Client: What chemical problem does this site pose? The target is a response regulator from an unclassified Flavobacterium, possibly just one domain of it.

Target sequence: NNIQVDLTAGQIFNVLVVDDNSINQLITKKIIEKYNYKCTVVDSGLAALEMLDTLQFDVILMDINMPVMNGFETTRRIRRKGINTSIIALTAFDKEEISEEAIAAGINDILIKPFAPALLVKTINQLIYKVAEGPLV

Starting minibinder: MKIKGGLIILNKKEAKKVMEEIIEEYPDIKEEVTKNKEEYKKILDENPQQVGQWLQFFKDNEDFSEELKEYLKENGFLEEEQ

Here is the predicted structure of the unmutated complex.
Amino acid sequence: NNIQVDLTAGQIFNVLVVDDNSINQLITKKIIEKYNYKCTVVDSGLAALEMLDTLQFDVILMDINMPVMNGFETTRRIRRKGINTSIIALTAFDKEEISEEAIAAGINDILIKPFAPALLVKTINQLIYKVAEGPLV
Amino acid sequence: MKIKGGLIILNKKEAKKVMEEIIEEYPDIKEEVTKNKEEYKKILDENPQQVGQWLQFFKDNEDFSEELKEYLKENGFLEEEQ
């Protein structure tokens, strides 16, 4: 395993994973922790909202296709609480099919399943460190 | 099996074989699959490429069978020893 990203040295970032599939939760957690993040998993949008009332995270991985309350609605509720944590949508749907709803809900980036673990880590790092990119042009 | 865009693409048969090795080597995954057999079967039936994604994470496991390790080497996911 290649540890080449010096941006993670000396600081442990907290990732919240929202996914209703318990097998996917477990394996995603292993992946995230292998790359030296702290990872908390919740199994629903409602559980995510409850967690965010008391804890802060550096990035949220949001599975979109969840029963009862999907990831878009979960995101809208997160934003209504004034929480601006970066949210990466994880979806099997075509990116073009969901982009308008993702933007409207307040999602910051989209990863289309399947994706390589290295791409997930790269995306997380880009969102955590986006403040260092300089002024908007 | 094909490699496309740096991703391992597995059909249903390949995904099942790979998951059986992952389950055997990771007791916590084994327990979760046993408790959630219908969820697991659904993954294999409807989204076997998810297993290819997981295999890319686990690919360096030295306890995998020699058959699987050779398969990974032949398809470019493990470096051949010099």
């Amino acid at each position: 395993n290649n540890i080449q990203v010096d941006l993670t040295a000396g600081q442990i970032f907290n990732v919240l994973v929202v996914d209703d599939n318990s097998i996917n939760q477990l394996i995603t957690k292993k992946i995230i922790e292998k790359y030296n993040y702290k990872c908390t998993v919740v199994d629903s949008g409602l559980a995510a909202l409850e967690m965010l009332d008391t804890l802060q995270f550096d990035v949220i991985l949001m599975d979109i296709n969840m029963p009862v309350m999907n990831g878009f609605e979960t995101t809208r509720r997160i934003r209504r609480k004034g929480i601006n944590t970066s949210i990466i949508a994880l979806t099997a749907f075509d990116k073009e099919e969901i982009s308008e709803e993702a933007i409207a809900a307040g999602i910051n980036d989209i990863l289309i399943k399947p994706f390589a673990p290295a791409l997930l880590v790269k995306t997380i790092n880009q969102l955590i460190y986006k403040v260092a990119e300089g002024p908007l042009v | 099996m094909k490699i496309k865009g740096g991703l391992i693409i597995l059909n249903k048969k390949e995904a099942k074989k790979v998951m059986e090795e992952i389950i055997e080597e990771y007791p916590d995954i084994k327990e979760e699959v046993t408790k959630n057999k219908e969820e697991y079967k659904k993954i294999l039936d409807e989204n076997p490429q998810q297993v290819g994604q997981w295999l890319q994470f686990f690919k360096d496991n030295e306890d995998f069978s020699e058959e699987l390790k050779e398969y990974l080497k032949e398809n470019g996911f493990l470096e051949e020893e010099q």

Consultant: The binder must cover greasy side chains while satisfying the polar groups among them. A target helix presents Ile23, Leu26, Ile27 and Ile31, with Asn21, Ser22 and Asn24 near its start and Lys30 and Lys34 farther along. Beside it runs a loop containing Pro114, Phe115 and Ala116. Every structure and effect on binding here is computed by structure prediction, not measured. Mutations always refer to the binder, and each round is compared with the reference, the best design so far.

Client: What does Glu32Lys + Tyr40Asp do? Glu32 hydrogen-bonds to target Ser22 and lies against Ile23 and Leu26, while Tyr40 also touches Ile23.

Consultant: The modelled interface deteriorates sharply, and no reliable pose emerges. Reversing one charge and putting another beside a hydrophobic side chain could each be responsible.

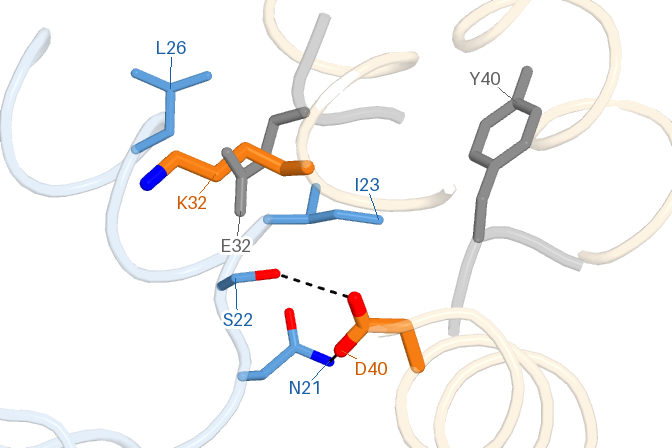
Glu32Lys + Tyr40Asp near target Asn21, Ser22, Ile23 and Leu26, with old side chains gray, new ones orange and target residues blue. Throughout, dashed lines are the polar contacts of just the one model drawn; the description keeps to bonds found in a majority of the models.

Client: And Leu7Ile + Glu32Tyr? Leu7 rests on the target's Pro114, Phe115 and Ala116, and Glu32 on Ser22, Ile23 and Leu26.

Consultant: Predicted binding is much weaker, with the binder's placement uncertain. Isoleucine is a modest change, so I suspect the bulky ring replacing the carboxylate.

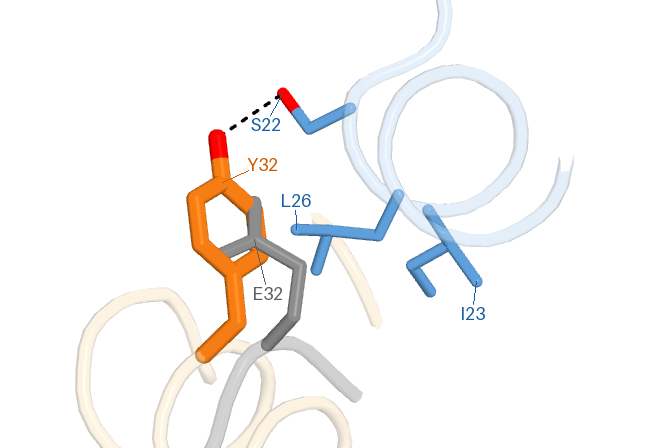
Glu32Tyr beside target Ser22, Ile23 and Leu26.

Client: Next is Asp28Gly + Glu39Ser. Asp28 touches target Leu26 and forms a salt bridge with Lys30; Glu39 touches target Asn21.

Consultant: Predicted affinity decreases steeply, and there is no dependable pose to inspect. Glycine cannot make the salt bridge and may loosen the binder's second helix, though serine could contribute too.

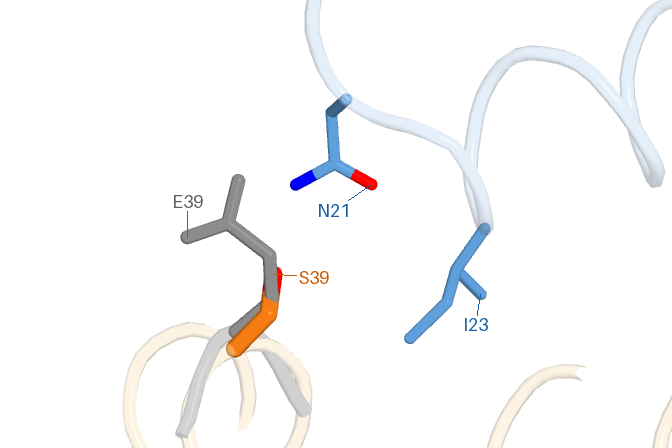
Glu39Ser overlaid on the reference pose, near target Asn21 and Ile23.

Client: What about Asp28Ser + Glu32Pro, changing the partners of target Lys30 and Ser22 together?

Consultant: That is predicted to be very damaging. Ser28 only grazes target Ile27 and Lys30, and Pro32 touches Ile23, Leu26 and Ile27 without bonding to Ser22. Binder Gln50 gains a hydrogen bond to target Asn24, but binder Ile29 loses Leu26 and Ile27. The lost polar links, and perhaps proline distorting the helix, could explain it.

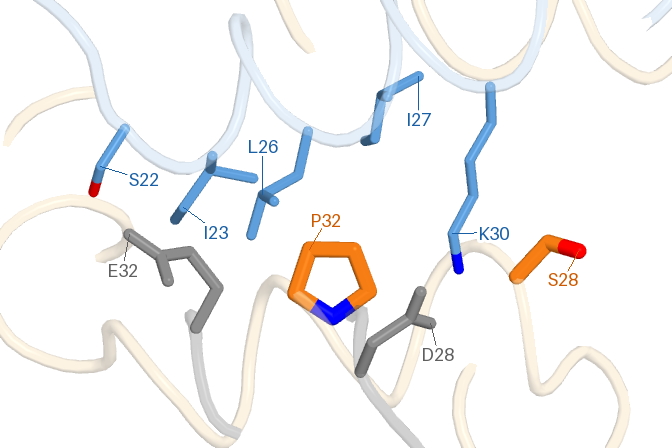
Asp28Ser + Glu32Pro among target Ser22, Ile23, Leu26, Ile27 and Lys30.

Client: How does Glu39Tyr + Phe57Trp fare? Glu39 meets target Asn21, and Phe57 lies against target Lys30, Ile31 and Lys34.

Consultant: The modelled interface deteriorates greatly, leaving no trustworthy arrangement. Either larger side chain might crowd its surroundings, but the pair does not tell us which.

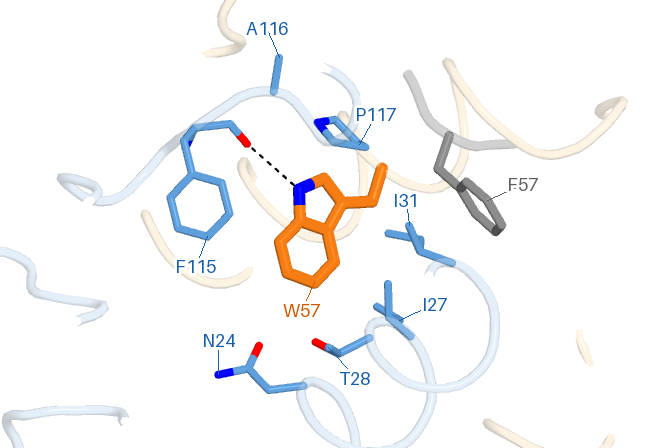
Phe57Trp with target Ile27, Ile31, Phe115 and Pro117 among the residues drawn.

Client: Take Tyr26Ala + Glu39Met. The binder's Tyr26 just brushes target Lys30, and Glu39 touches Asn21.

Consultant: Predicted binding is far weaker, and the pose is unresolved. Methionine offers little to a polar patch, while the tyrosine may support the binder's own fold. Its faint target contact hardly explains the loss.

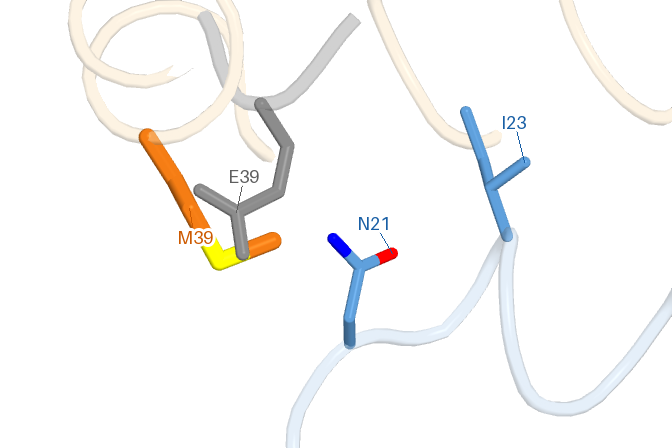
Glu39Met near target Asn21 and Ile23.

Client: What happens with Asp28Asn + Glu32Ile? Again, the old residues pair with target Lys30 and Ser22.

Consultant: There is a large decrease in predicted affinity. Asn28 merely skims target Leu26, and Ile32 touches Ser22 without a hydrogen bond. Binder Ile29 shifts from target Ile27 and Lys30 toward Ile23. I infer that the acids help hold this helix in register.

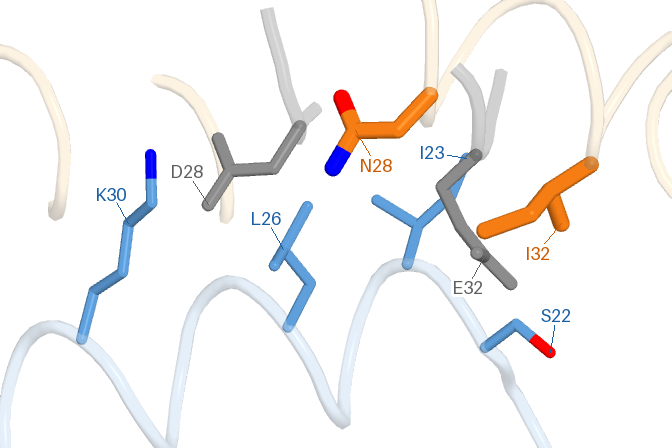
Asp28Asn + Glu32Ile beside target Ser22, Ile23, Leu26 and Lys30.

Client: Now Gly5Asn + Glu39Asp. Gly5 has no steady target contact, and Glu39 simply lies against Asn21.

Consultant: The modelled interface improves, and this becomes the reference. Asp39 still touches target Asn21, now hydrogen-bonds to it through its own backbone, and bonds to both the side chain and backbone of Ser22. A short carboxylate probably suits the start of the target helix, where backbone NH groups lack partners. Asn5 makes no lasting contact, although its contribution cannot be excluded.

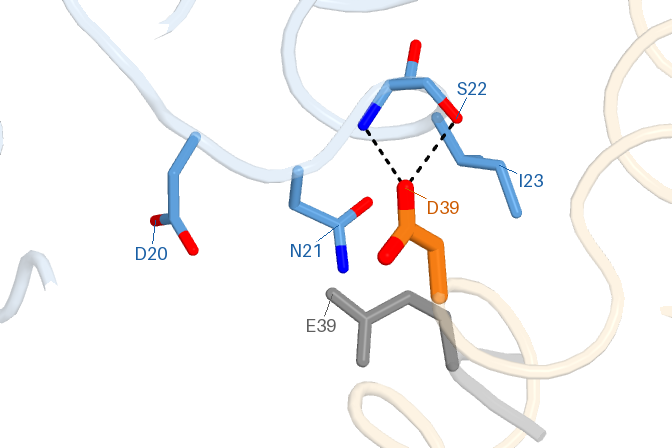
Glu39Asp next to target Asp20, Asn21, Ser22 and Ile23.

Client: And Glu32Tyr + Gln56Trp? Glu32 bonds to target Ser22, while Gln56 touches target Pro117.

Consultant: This pair is predicted to be severely damaging, with no settled pose. Tyr32 has now fared badly with different partners, which casts suspicion on it and leaves Trp56 hard to judge.

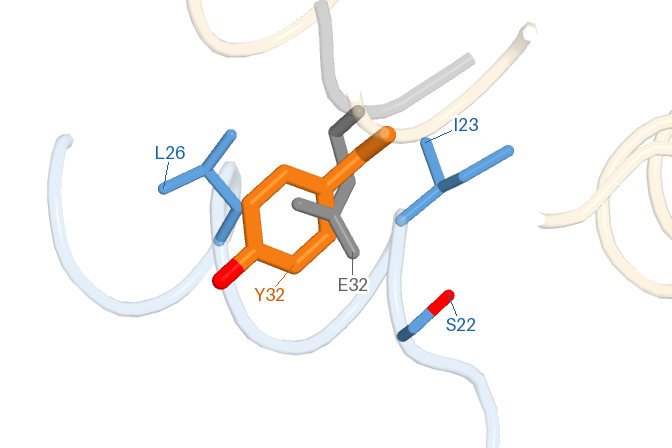
Glu32Tyr near target Ser22, Ile23 and Leu26.

Client: What of Leu7Val + Asn36Ser? Leu7 covers the target loop from Pro114 to Ala116, and Asn36 hydrogen-bonds to target Ser22.

Consultant: Both together are predicted to be tolerated, with little change, so the reference stays. Val7 touches the same loop residues and Ser36 keeps the bond. Smaller side chains of similar chemistry seem sufficient here.

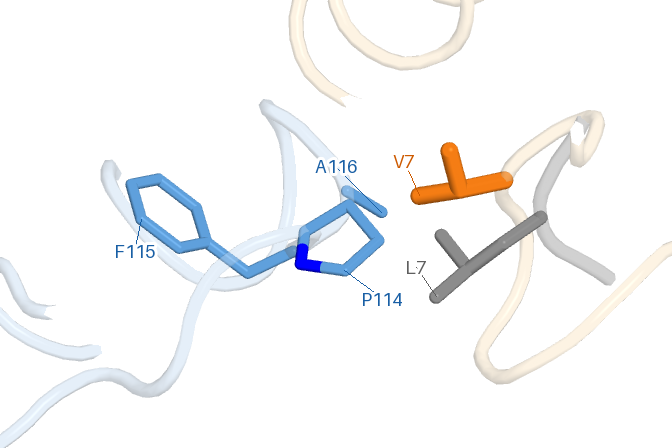
Leu7Val against target Pro114, Phe115 and Ala116.

Client: Consider Asp28Asn + Asn47Lys. Asp28 pairs with target Lys30, and Asn47 lightly touches target Lys113.

Consultant: Predicted affinity decreases heavily, and the binder finds no convincing position. Asn28 keeps roughly the shape of aspartate without its charge, and Lys47 may repel Lys113. Both changes plausibly work against these target lysines.

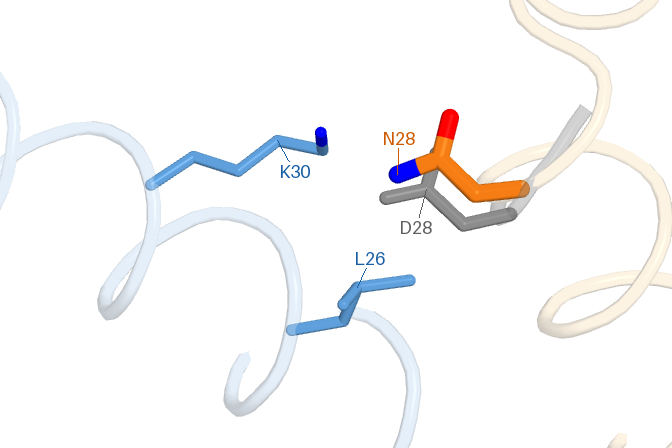
Asp28Asn overlaid on the reference pose, beside target Leu26 and Lys30.

Client: How about Ile29Pro + Glu32Tyr? Ile29 nestles against target Leu26, Ile27 and Lys30, and Glu32 against Ser22, Ile23 and Leu26.

Consultant: The modelled interface deteriorates drastically, with no credible pose. Proline probably disrupts both the helix and its hydrophobic packing, but the already suspect Tyr32 prevents a separate verdict.

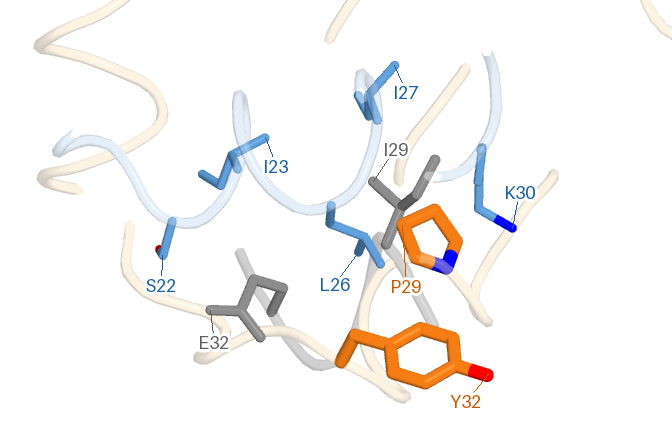
Ile29Pro + Glu32Tyr overlaid on the reference pose, near target Ser22, Ile23, Leu26, Ile27 and Lys30.

Client: Then Gln49Ser + Asn61His? Gln49 touches target Pro114, and Asn61 touches target Lys34.

Consultant: Predicted binding is about the same, and neither mutation is kept. Ser49 still reaches Pro114. His61 retains Lys34 and adds packing and a hydrogen bond with target Tyr35. An extra contact at the rim need not bring a net gain.

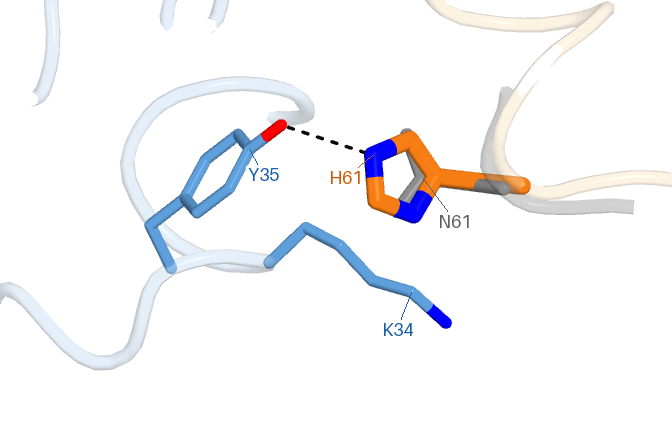
Asn61His beside target Lys34 and Tyr35.

Client: What does Asp39Tyr + Trp54Val give? Asp39 bonds to target Asn21 and Ser22, while Trp54 covers target Ile23, Asn24 and Ile27.

Consultant: Much weaker predicted binding, without a reliable pose. Tyrosine likely cannot reproduce the compact hydrogen bonding, and valine may leave a hollow where the ring sat.

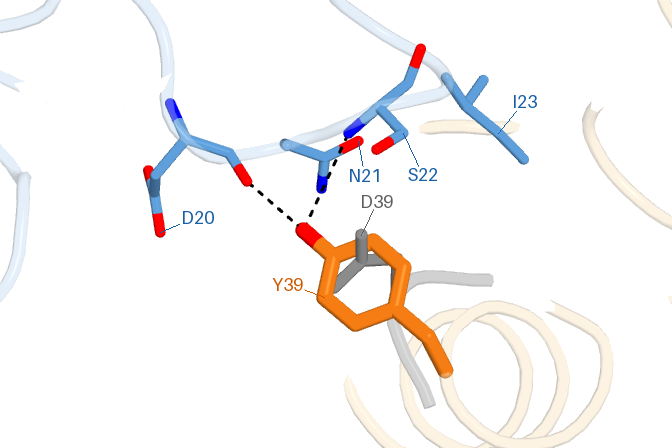
Asp39Tyr near target Asp20, Asn21, Ser22 and Ile23.

Client: And Ile9Ala + Gln53Thr? Ile9 grazes target Pro114; Gln53 lies on target Phe115 and hydrogen-bonds to its backbone.

Consultant: Predicted affinity is essentially unchanged, and the reference stands. Ala9 has no steady contact, Thr53 touches Phe115 without the bond, and binder Gln56 loses target Pro117. Those interactions appear dispensable in this setting.

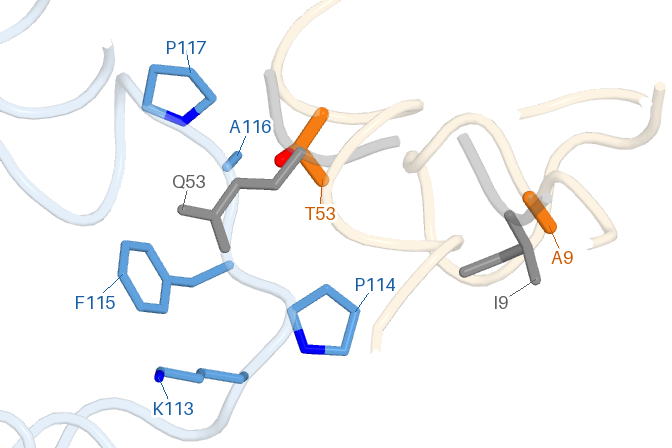
Ile9Ala + Gln53Thr along the target stretch from Lys113 to Pro117.

Client: What about Asp39Asn + Gln53His? The old residues bond to target Asn21 and Ser22, and to the Phe115 backbone, respectively.

Consultant: The modelled interface deteriorates. His53 preserves the Phe115 contacts, though binder Gln56 loses target Pro117. Asn39 keeps its bonds to Asn21 and the Ser22 side chain and touches Ile23, but loses the Ser22 backbone. Since losing Pro117 was tolerated before, the missing carboxylate is the likelier cause.

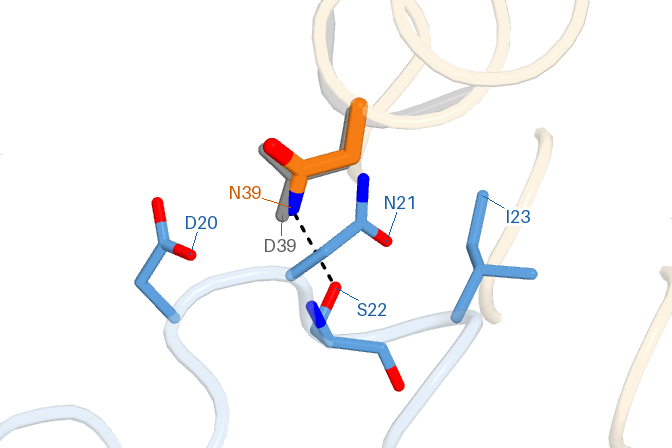
Asp39Asn beside target Asp20, Asn21, Ser22 and Ile23.

Client: How does Asp39Glu + Lys42Arg compare? Asp39 engages target Asn21 and Ser22, and Lys42 only brushes Asn21.

Consultant: Predicted affinity decreases. Glu39 keeps the bonds to Ser22 but loses its backbone bond to Asn21, and Arg42 makes no stable contact. Binder Asp28 gains contact with target Leu26. Length seems to matter at position 39 as well as charge, though arginine may share the blame.

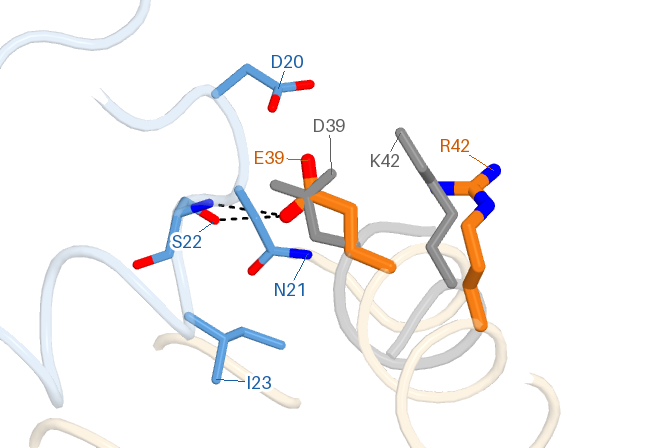
Asp39Glu + Lys42Arg near target Asp20, Asn21, Ser22 and Ile23.

Client: Next, Tyr26Gln + Trp54Val. Binder Tyr26 now has no steady target contact, and Trp54 covers target Ile23, Asn24 and Ile27.

Consultant: The combination is predicted to be highly damaging, and the placement is uncertain. Valine may again be too small. However, both replacements of Tyr26 accompany large losses, so a role in the binder's fold remains possible.

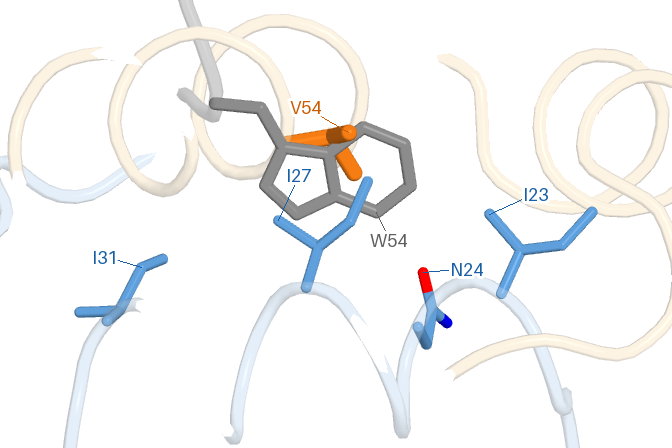
Trp54Val overlaid on the reference pose, near target Ile23, Asn24, Ile27 and Ile31.

Client: And Leu7Val + Trp54Tyr? Leu7 rests on target Pro114, Phe115 and Ala116, and Trp54 on Ile23, Asn24 and Ile27.

Consultant: That is predicted to be advantageous, and it becomes the reference. Val7 keeps the loop contacts. Tyr54 gives up Ile23, stays on Ile27 and hydrogen-bonds to Asn24. Binder Gln50 also bonds to target Asn24, and binder Asn5 to the backbone of target Pro114. Val7 was in a neutral pair earlier, so I lean toward tyrosine, which combines a packing ring with a polar tip, though it is never tried alone.

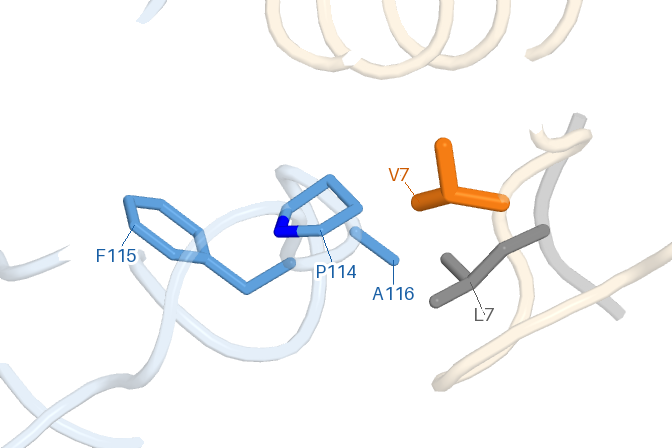
Leu7Val beside target Pro114, Phe115 and Ala116.

Client: Which design comes out best overall?

Consultant: The one carrying Gly5Asn + Leu7Val + Glu39Asp + Trp54Tyr. Its predicted binding is far stronger than that of the starting design, and its interface is modelled with confidence.

Final sequence: MKIKNGVIILNKKEAKKVMEEIIEEYPDIKEEVTKNKEDYKKILDENPQQVGQYLQFFKDNEDFSEELKEYLKENGFLEEEQ

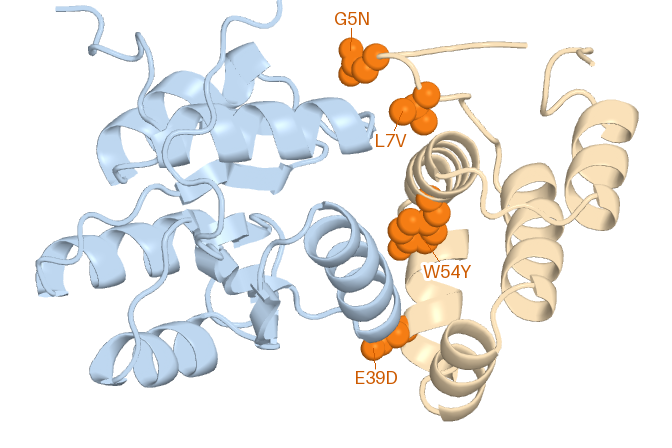
The whole final complex, with the target pale blue, the binder pale orange and side chains that differ from the start as orange spheres.

Client: So what does this target want from a binder?

Consultant: The predictions favor hydrophobic packing framed by well-placed acids. On the binder, they favor a short carboxylate at 39 for target Asn21 and Ser22, Glu32 for Ser22, and Asp28 opposite Lys30. Binder Ile29, Val33, Tyr40 and Phe57 cover the nonpolar face of the target helix. Position 54 appears to need an aromatic ring over target Ile27, preferably with a hydroxyl for Asn24, while valine or leucine at 7 suits the Pro114 to Ala116 loop. Binder positions 9, 36, 49, 53 and 61 look more forgiving.

The predictions argue against removing those acids, putting bulky rings at 32 or 39, introducing proline into the second helix, or shrinking 54 to valine. They also suggest caution in replacing binder Tyr26 or Phe57. Because every round changes a pair of residues, these preferences for single positions remain inferences.